# Design review: a two-helix minibinder against a lectin

## The starting design and how it sat

The starting design was a 67-residue minibinder that laid two helices across a largely loop-built surface of its target, a lectin.

Target sequence, possibly a single domain of the protein: MRRLLLATAATFLAAAGVAYSQGATMSFFVTSVGSGKGADLGGIKGADAHCAALAEAVGVTGTIWAAYLSTSDADARDRIGKGPWVNAKGVKIADDVASLHGDANAITKETALNEKGEVVNGRGDKPNRHDVLTGSKPDGTKIADQTCGDWTMSGADGVAMVGHHDRTGLDDSAAAKSWNSSHASRGGCSQEALQGTGGDGLFYCFAVN

Starting binder sequence: QKKKKRILKQMKEILVDMWEIFQKIQKHEKKLEKGEDVEKTKKKLPLLYDEFNQLFEYFMKLLKRLQ

Structure prediction before any mutation:
């Protein structure tokens, strides 16, 4: 009788744990695919819709998503809610906005998973895809002229500030290792320029609620 | 022609980046010749060459568009 009761309790606890893990565990991801139009994401609203669409495709519904993107009149840090955030595997990325923008966030190549729970190509992979669009300073505030026209440009004109999701660059500077504010895009805002210089038009998505 | 002017602008930007990476490669190769920071430099040089080659491939694509 005691062994049967322990087995029954363990089964119920496992089932409850599985039920809780399905509904809303992912609250952070790097997009597995961009718009295909470089930094033309259809503006900030188009980027937010892309976050929602990718999350819904993997079964995460009922969540409000914001792209981690600044515009000429909005700061990314103010758009993403309050935290905490976890990746597709339940690893905590940050407790709140302050820790996300300080030294305590857990963003690395191994934790900056896409919405499918996959490691995103980084420096040393072929192709390198470690550039992530942000338009932001390290503190998550806007760089107003580095947003590729507030995410509407897909040509050679304009630039976007990018970060490195894998915290790796060509030197050991803070900028080279910044997840959100490393350097301006090279060659402009087009999909081809972003792909040819270390990106793919990818961006971070955060759950607001 | 406006399209060719934009391509030349992109090529100029890429060349500036390639030049900066080339200077980093030269610095690291000199360190290897002197036996300085050997383990760190052996890790950095392949990444620098990979970035240079990626930019060069994109530069060559832009050049073909001018023809």
């Amino acid at each position: 009788m005691r062994r049967l009761l322990l087995a029954t309790a363990a089964t119920f606890l496992a089932a409850a744990g599985v039920a809780y893990s399905q509904g809303a565990t992912m609250s952070f991801f790097v997009t597995s695919v961009g718009s295909g139009k470089g930094a033309d994401l259809g503006g900030i609203k188009g980027a937010d819709a892309h976050c929602a669409a990718l999350a819904e495709a993997v079964g995460v519904t009922g969540t409000i998503w914001a792209a981690y993107l600044s515009t000429s009149d909005a700061d990314a840090r103010d758009r993403i809610g309050k935290g905490p955030w976890v990746n597709a595997k339940g690893v905590k990325i940050a407790d709140d906005v302050a820790s996300l923008h300080g030294d305590a966030n857990a963003i690395t190549k191994e934790t900056a998973l896409n919405e499918k729970g996959e490691v995103v190509n980084g420096r040393g992979d072929k192709p390198n895809r470690h550039d992530v669009l942000t338009g932001s300073k390290p503190d998550g505030t806007k760089i107003a002229d580095q947003t590729c026209g507030d995410w509407t440009m897909s040509g050679a004109d304009g630039v976007a500030m990018v970060g490195h999701h894998d915290r790796t660059g060509l030197d050991d500077s803070a900028a080279a290792k910044s997840w959100n504010s490393s350097h301006a895009s090279r060659g402009g805002c087009s999909q081809e320029a972003l792909q040819g210089t270390g990106g793919d038009g990818l961006f971070y998505c955060f759950a607001v609620n | 022609q406006k399209k060719k002017k934009r391509i030349l602008k992109q090529m100029k930007e890429i060349l500036v980046d390639m030049w900066e990476i080339f200077q980093k490669i030269q610095k690291h190769e000199k360190k290897l010749e002197k036996g300085e920071d050997v383990e760190k430099t052996k890790k950095k040089l392949p990444l620098l060459y990979d970035e240079f080659n990626q930019l060069f491939e994109y530069f060559m694509k832009l050049l073909k568009r001018l023809q």

All structures and effects on binding described here were computed, not measured, and each outcome reflects how a structure prediction model judged the interface.

On binder helix 1, R6 and K9 formed salt bridges with target D157, while Q10 rested against target A156 and hydrogen-bonded to the backbone of G187. Farther along, binder D17 paired with target R186, I21 touched target L170, and K24 paired with target D171.

On helix 2, binder K40 and K44 both reached target D172, L47 lay against target R123, and D50 paired with target K126. Binder L48 and E51 met target L170, with E51 also bridging to target R123 and R186. Binder Q54, L55 and Y58 covered a short helical stretch of the target from E192 to T197, and R65 formed a salt bridge with target E192.

Each round applied one or two swaps to the baseline, meaning the best design up to that point. Swaps always refer to binder positions.

## Helix 1 against the target's loops

Round 1 introduced Q10Y, which was predicted to be deleterious, so the starting design remained the baseline. Glutamine had touched target A156 and hydrogen-bonded to the G187 backbone, whereas the tyrosine variant could not be placed with confidence. A rigid aromatic ring probably could not reproduce the amide's fit between these loops.

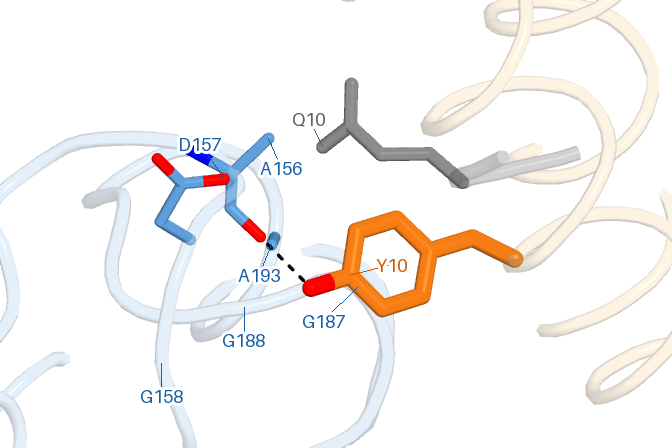
Q10Y near target A156, D157, G187 and G188, with the old side chain in gray, the new one in orange and target residues in blue. Each close-up shows one of several predicted models, with close polar atoms joined by dashes; the text goes by what most predictions agree on, which may be fewer bonds.

In round 2, K9R was predicted to improve binding and entered the baseline. Arginine kept the salt bridge to target D157 and added a hydrogen bond to the A156 backbone. Elsewhere, binder Q54 gained a hydrogen bond to the backbone of target G196. Arginine's broad guanidinium group may have suited the site because it can engage a carboxylate and a nearby carbonyl at once.

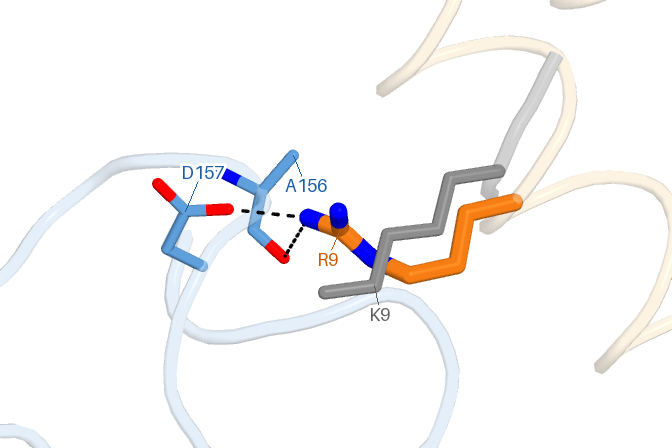
K9R beside target A156 and D157.

Round 3 tried I21Q, which was computed to be strongly unfavorable and was dropped. Isoleucine had leaned on target L170, and with glutamine the model found no reliable arrangement of the complex. A polar amide was presumably a poor partner for that leucine, and it may also have disturbed packing between the binder's helices.

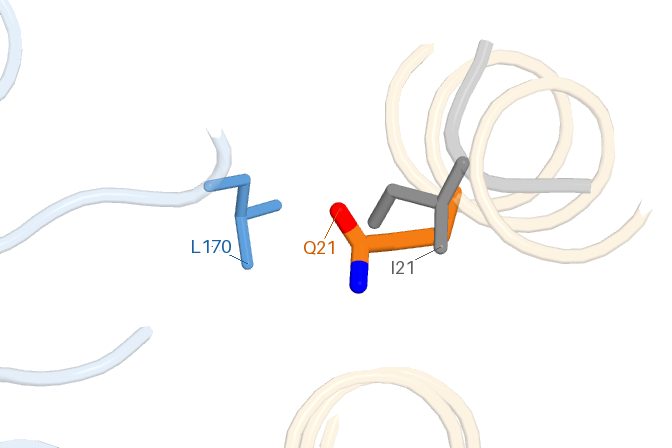
I21Q next to target L170.

## The target's short helix and the D157 loop

With Y58V in round 4, predicted binding was sharply reduced, and tyrosine stayed. Its ring had spread over target E192, A193 and G196, while the valine variant had no dependable docking geometry. Alanine and glycine leave a shallow surface that a broad ring can cover, and valine was probably too short to do so.

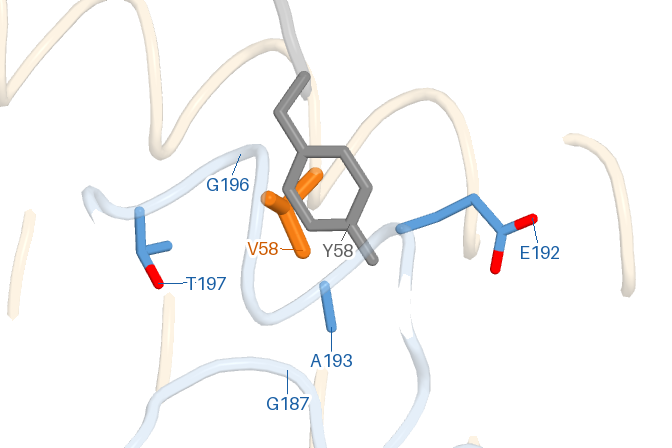
Y58V facing target E192, A193, G196 and T197.

R65Y, in round 5, was expected to hurt binding badly and was discarded. The swap removed the charge that had paired with target E192, and the binder's placement became uncertain. This suggested that an ion pair helped to locate the end of helix 2, although the ring's bulk could have added a penalty of its own.

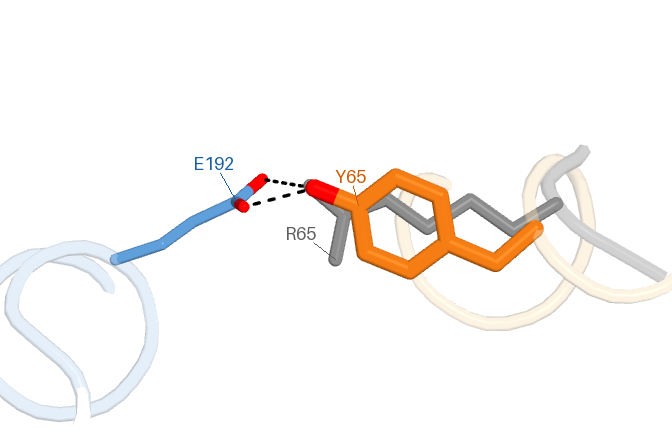
R65Y near target E192.

Round 6 combined R6K and Q54M, a pair that was predicted to be beneficial and was carried forward. Lysine preserved arginine's contact with target A156 and its salt bridge to D157, and also nestled against D157. Methionine gave up glutamine's hydrogen bonds to the backbone of target Q195 and G196, lying instead along G196, T197 and G198. A flexible nonpolar chain may fit this glycine-rich surface well, but neither swap could be credited alone.

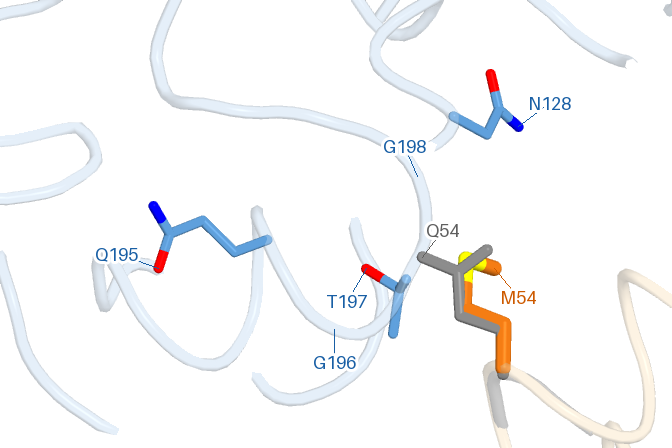
Q54M alongside target N128 and the stretch from Q195 to G198.

## Polar contacts at G187, D157 and E192

E13D and F22Y came together in round 7 and were predicted to impair binding, so neither was kept. Binder E13 had hydrogen-bonded to the backbone of target G187, but aspartate made no lasting contact. The salt bridge from binder D17 to target R186 also disappeared. Position 22 did not consistently engage the target with either ring. Aspartate's shorter reach was a plausible cause, though an indirect effect of F22Y could not be excluded.

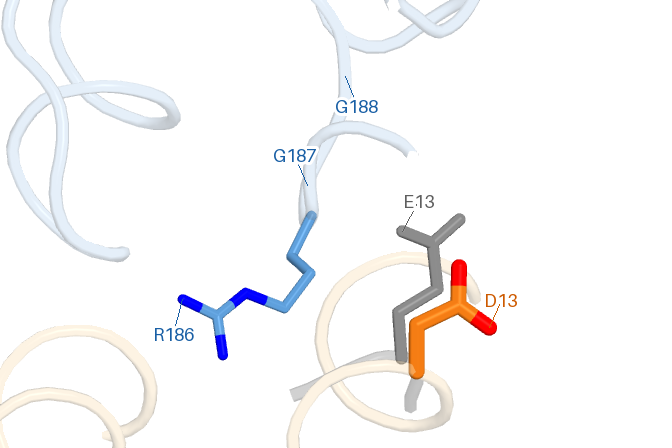
E13D beside target R186, G187 and G188.

Round 8 made the reversal R9K, which was computed to be unfavorable, leaving arginine in place. In this baseline R9 held a salt bridge to target D157, whereas lysine had no persistent partner. Together with round 2, this implied that arginine's reach or hydrogen-bonding geometry mattered beyond its positive charge.

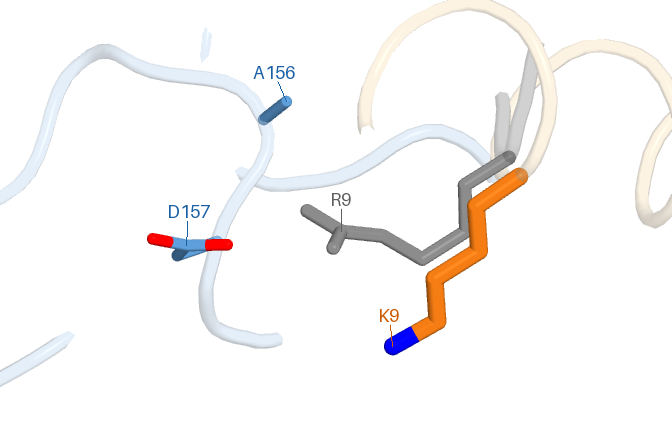
R9K near target A156 and D157.

Predicted binding was reduced by R65L in round 9, and the swap was set aside. Leucine lost the salt bridge to target E192 and established nothing in its place. Both uncharged replacements had now fared worse than arginine, tyrosine by the larger margin, pointing to a preference for positive charge here.

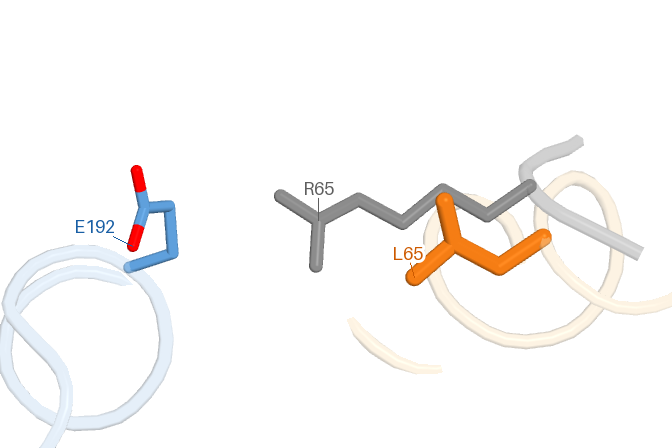
R65L opposite target E192.

In round 10, Q10T was predicted to be deleterious and was not adopted. Threonine still touched target G187, but it lost the backbone hydrogen bond there and the contact with A156. Since both a larger and a smaller hydroxyl-bearing residue had fallen short, the site appeared to favor glutamine's particular length and terminal amide.

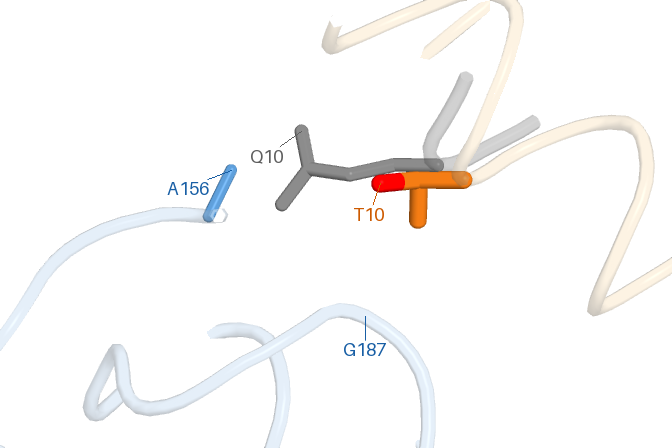
Q10T with target A156 and G187.

## The surface around T197 and the start of helix 1

Round 11 tested M54Y, which was predicted to impair binding severely, so methionine was retained. Methionine had followed the target surface from G196 to G198, and the tyrosine variant yielded no trustworthy pose. Methionine and the original glutamine are both flexible and fairly slender, so a stiff ring may have been hard to accommodate this close to the target backbone.

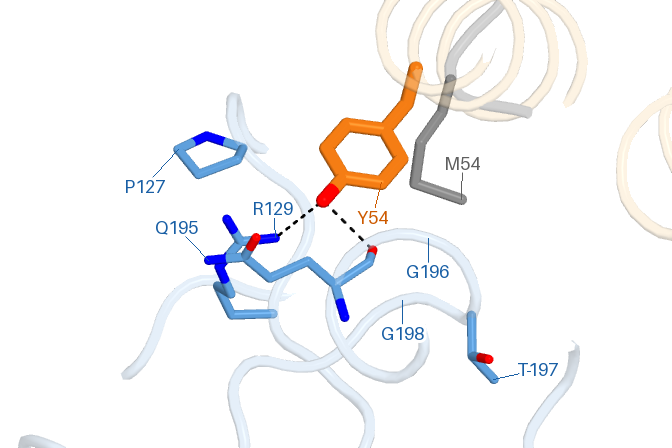
M54Y among target P127, R129 and residues Q195 to G198.

The pairing of K6R and L55V in round 12 was expected to hurt, and the baseline stood. Arginine kept the salt bridge to target D157 but lacked lysine's close packing against A156 and D157. Valine lost leucine's contact with target T197 and only grazed G196. Binder Y58 also lost a contact with T197, while binder I14 gained one with target R186. Looser packing at either site could have explained the result.

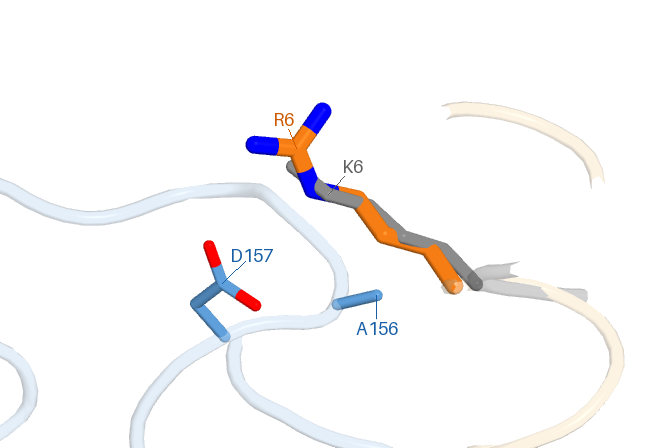
K6R beside target A156 and D157.

## The loop from L170 to D172

Round 13 brought K44M, which was computed to be favorable and joined the baseline. Lysine had formed a salt bridge with target D172, whereas methionine settled against target L170. Exposed ion pairs often contribute little because water competes for both charges, so covering more of the leucine may have been the better use of this position.

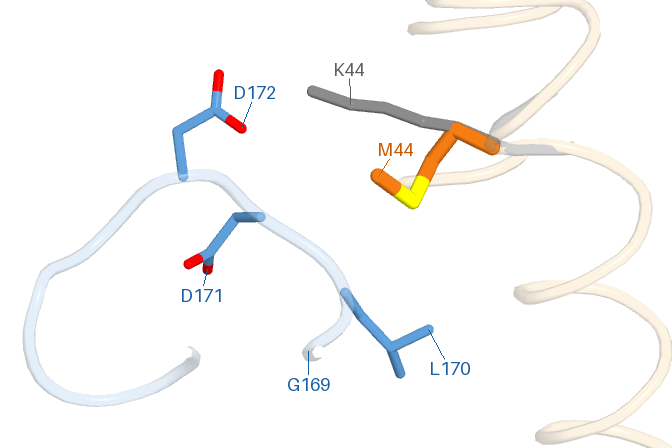
K44M at the target loop containing G169, L170, D171 and D172.

With M44R in round 14, predicted binding was essentially unchanged, and methionine stayed. Arginine maintained the contact with target L170, added one with D171 and restored the salt bridge to D172. Both methionine and arginine reached L170, as the original lysine had not, which suggested that this packing counted for more than charge did.

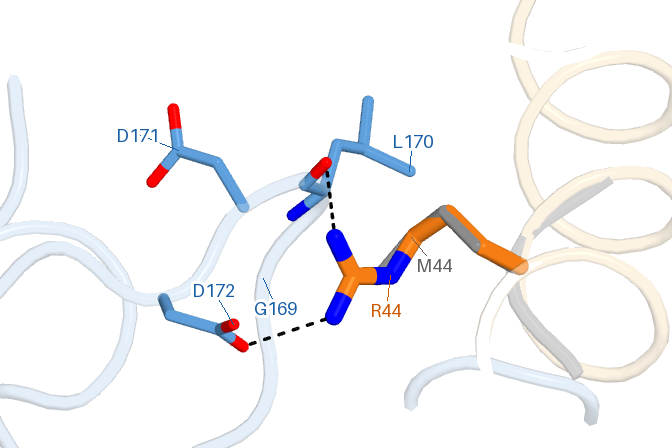
M44R beside the target loop from G169 to D172.

## The target's arginines and the length of helix 2

Round 15 joined D17A with R65K; together they were expected to help, and both were kept. Alanine still touched target R186 but gave up aspartate's salt bridge, while lysine preserved the pairing with target E192. The contacts did not explain the gain. Alanine's strong helix preference or lower desolvation cost might have contributed, but its effect could not be separated from that of R65K.

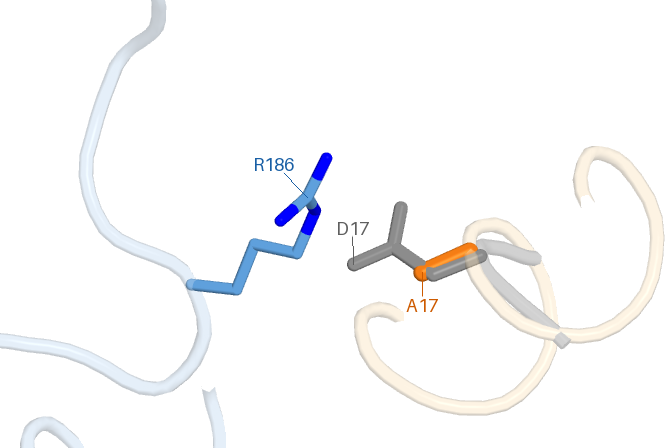
D17A next to target R186.

L63F, in round 16, was predicted to be neutral and was not carried forward. Neither leucine nor phenylalanine made sustained contact with the target, so the larger side chain probably had nothing to add to the interface.

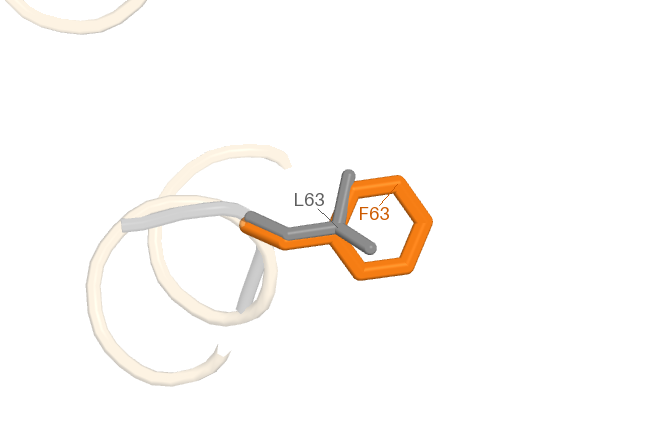
L63F, with no target residue near enough to be drawn.

In round 17, E51K and M54R together were predicted to be strongly deleterious, and both were rejected. Binder E51 had paired with target R123 and touched L170, while M54 had covered target G196 to G198. The model could not settle on a bound position for the variant. Reversing a charge near target R123 and R186 was likely repulsive, and arginine at 54 may have been costly to bury, but the share of each was unknown.

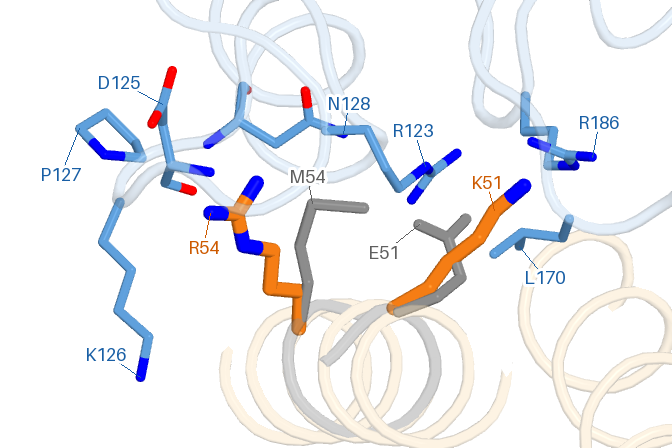
E51K and M54R laid onto the earlier design's pose, near target R123, K126, N128, L170 and R186.

## The resulting complex

The best design overall was the baseline set in round 15, whose predicted binding was greatly improved over the start. It carried R6K, K9R, D17A, K44M, Q54M and R65K, and its interface was modelled with confidence.

Final binder sequence: QKKKKKILRQMKEILVAMWEIFQKIQKHEKKLEKGEDVEKTKKMLPLLYDEFNMLFEYFMKLLKKLQ

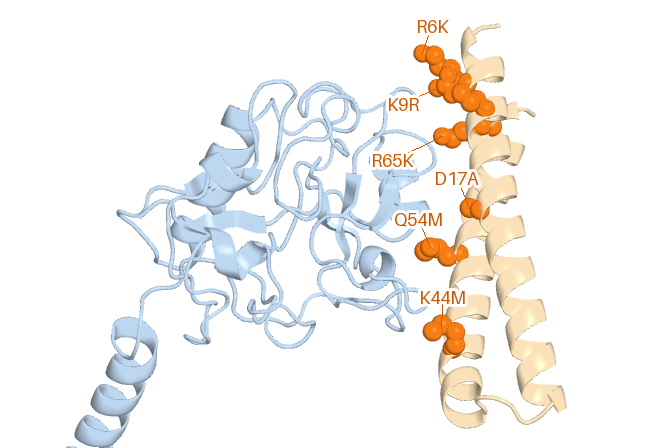
The whole final complex, with the target in pale blue, the binder in pale orange and side chains that differ from the start as orange spheres.

## What this target wants from a binder

The predictions favored positive side chains facing the target's acidic residues. At target D157, that meant arginine at binder position 9, supported by a basic residue at 6. At target E192, either lysine or arginine at binder position 65 supplied the salt bridge. Binder Q10 and E13 had the reach to hydrogen-bond to the target G187 backbone, and E51 offered an acidic partner to target R123. A salt bridge from binder position 17 to target R186 appeared dispensable.

The preferred designs also covered two patches with largely nonpolar side chains. Target L170 was met by binder L48 and by methionine, or equally arginine, at 44. Isoleucine was much preferred to glutamine at 21, although its direct contact was absent from the final model. The target surface from E192 to G198 was best served by flexible M54, full-length L55 and aromatic Y58. Binder K24, K40, L47 and L48 made contacts but were never varied.

The predictions argued against tyrosine at 10 or 54, uncharged residues at 65, and shorter side chains at 10 or 58. With less certainty, because the swaps came in pairs, they also disfavored shortening 13 or 55 and placing positive charge at 51 and 54.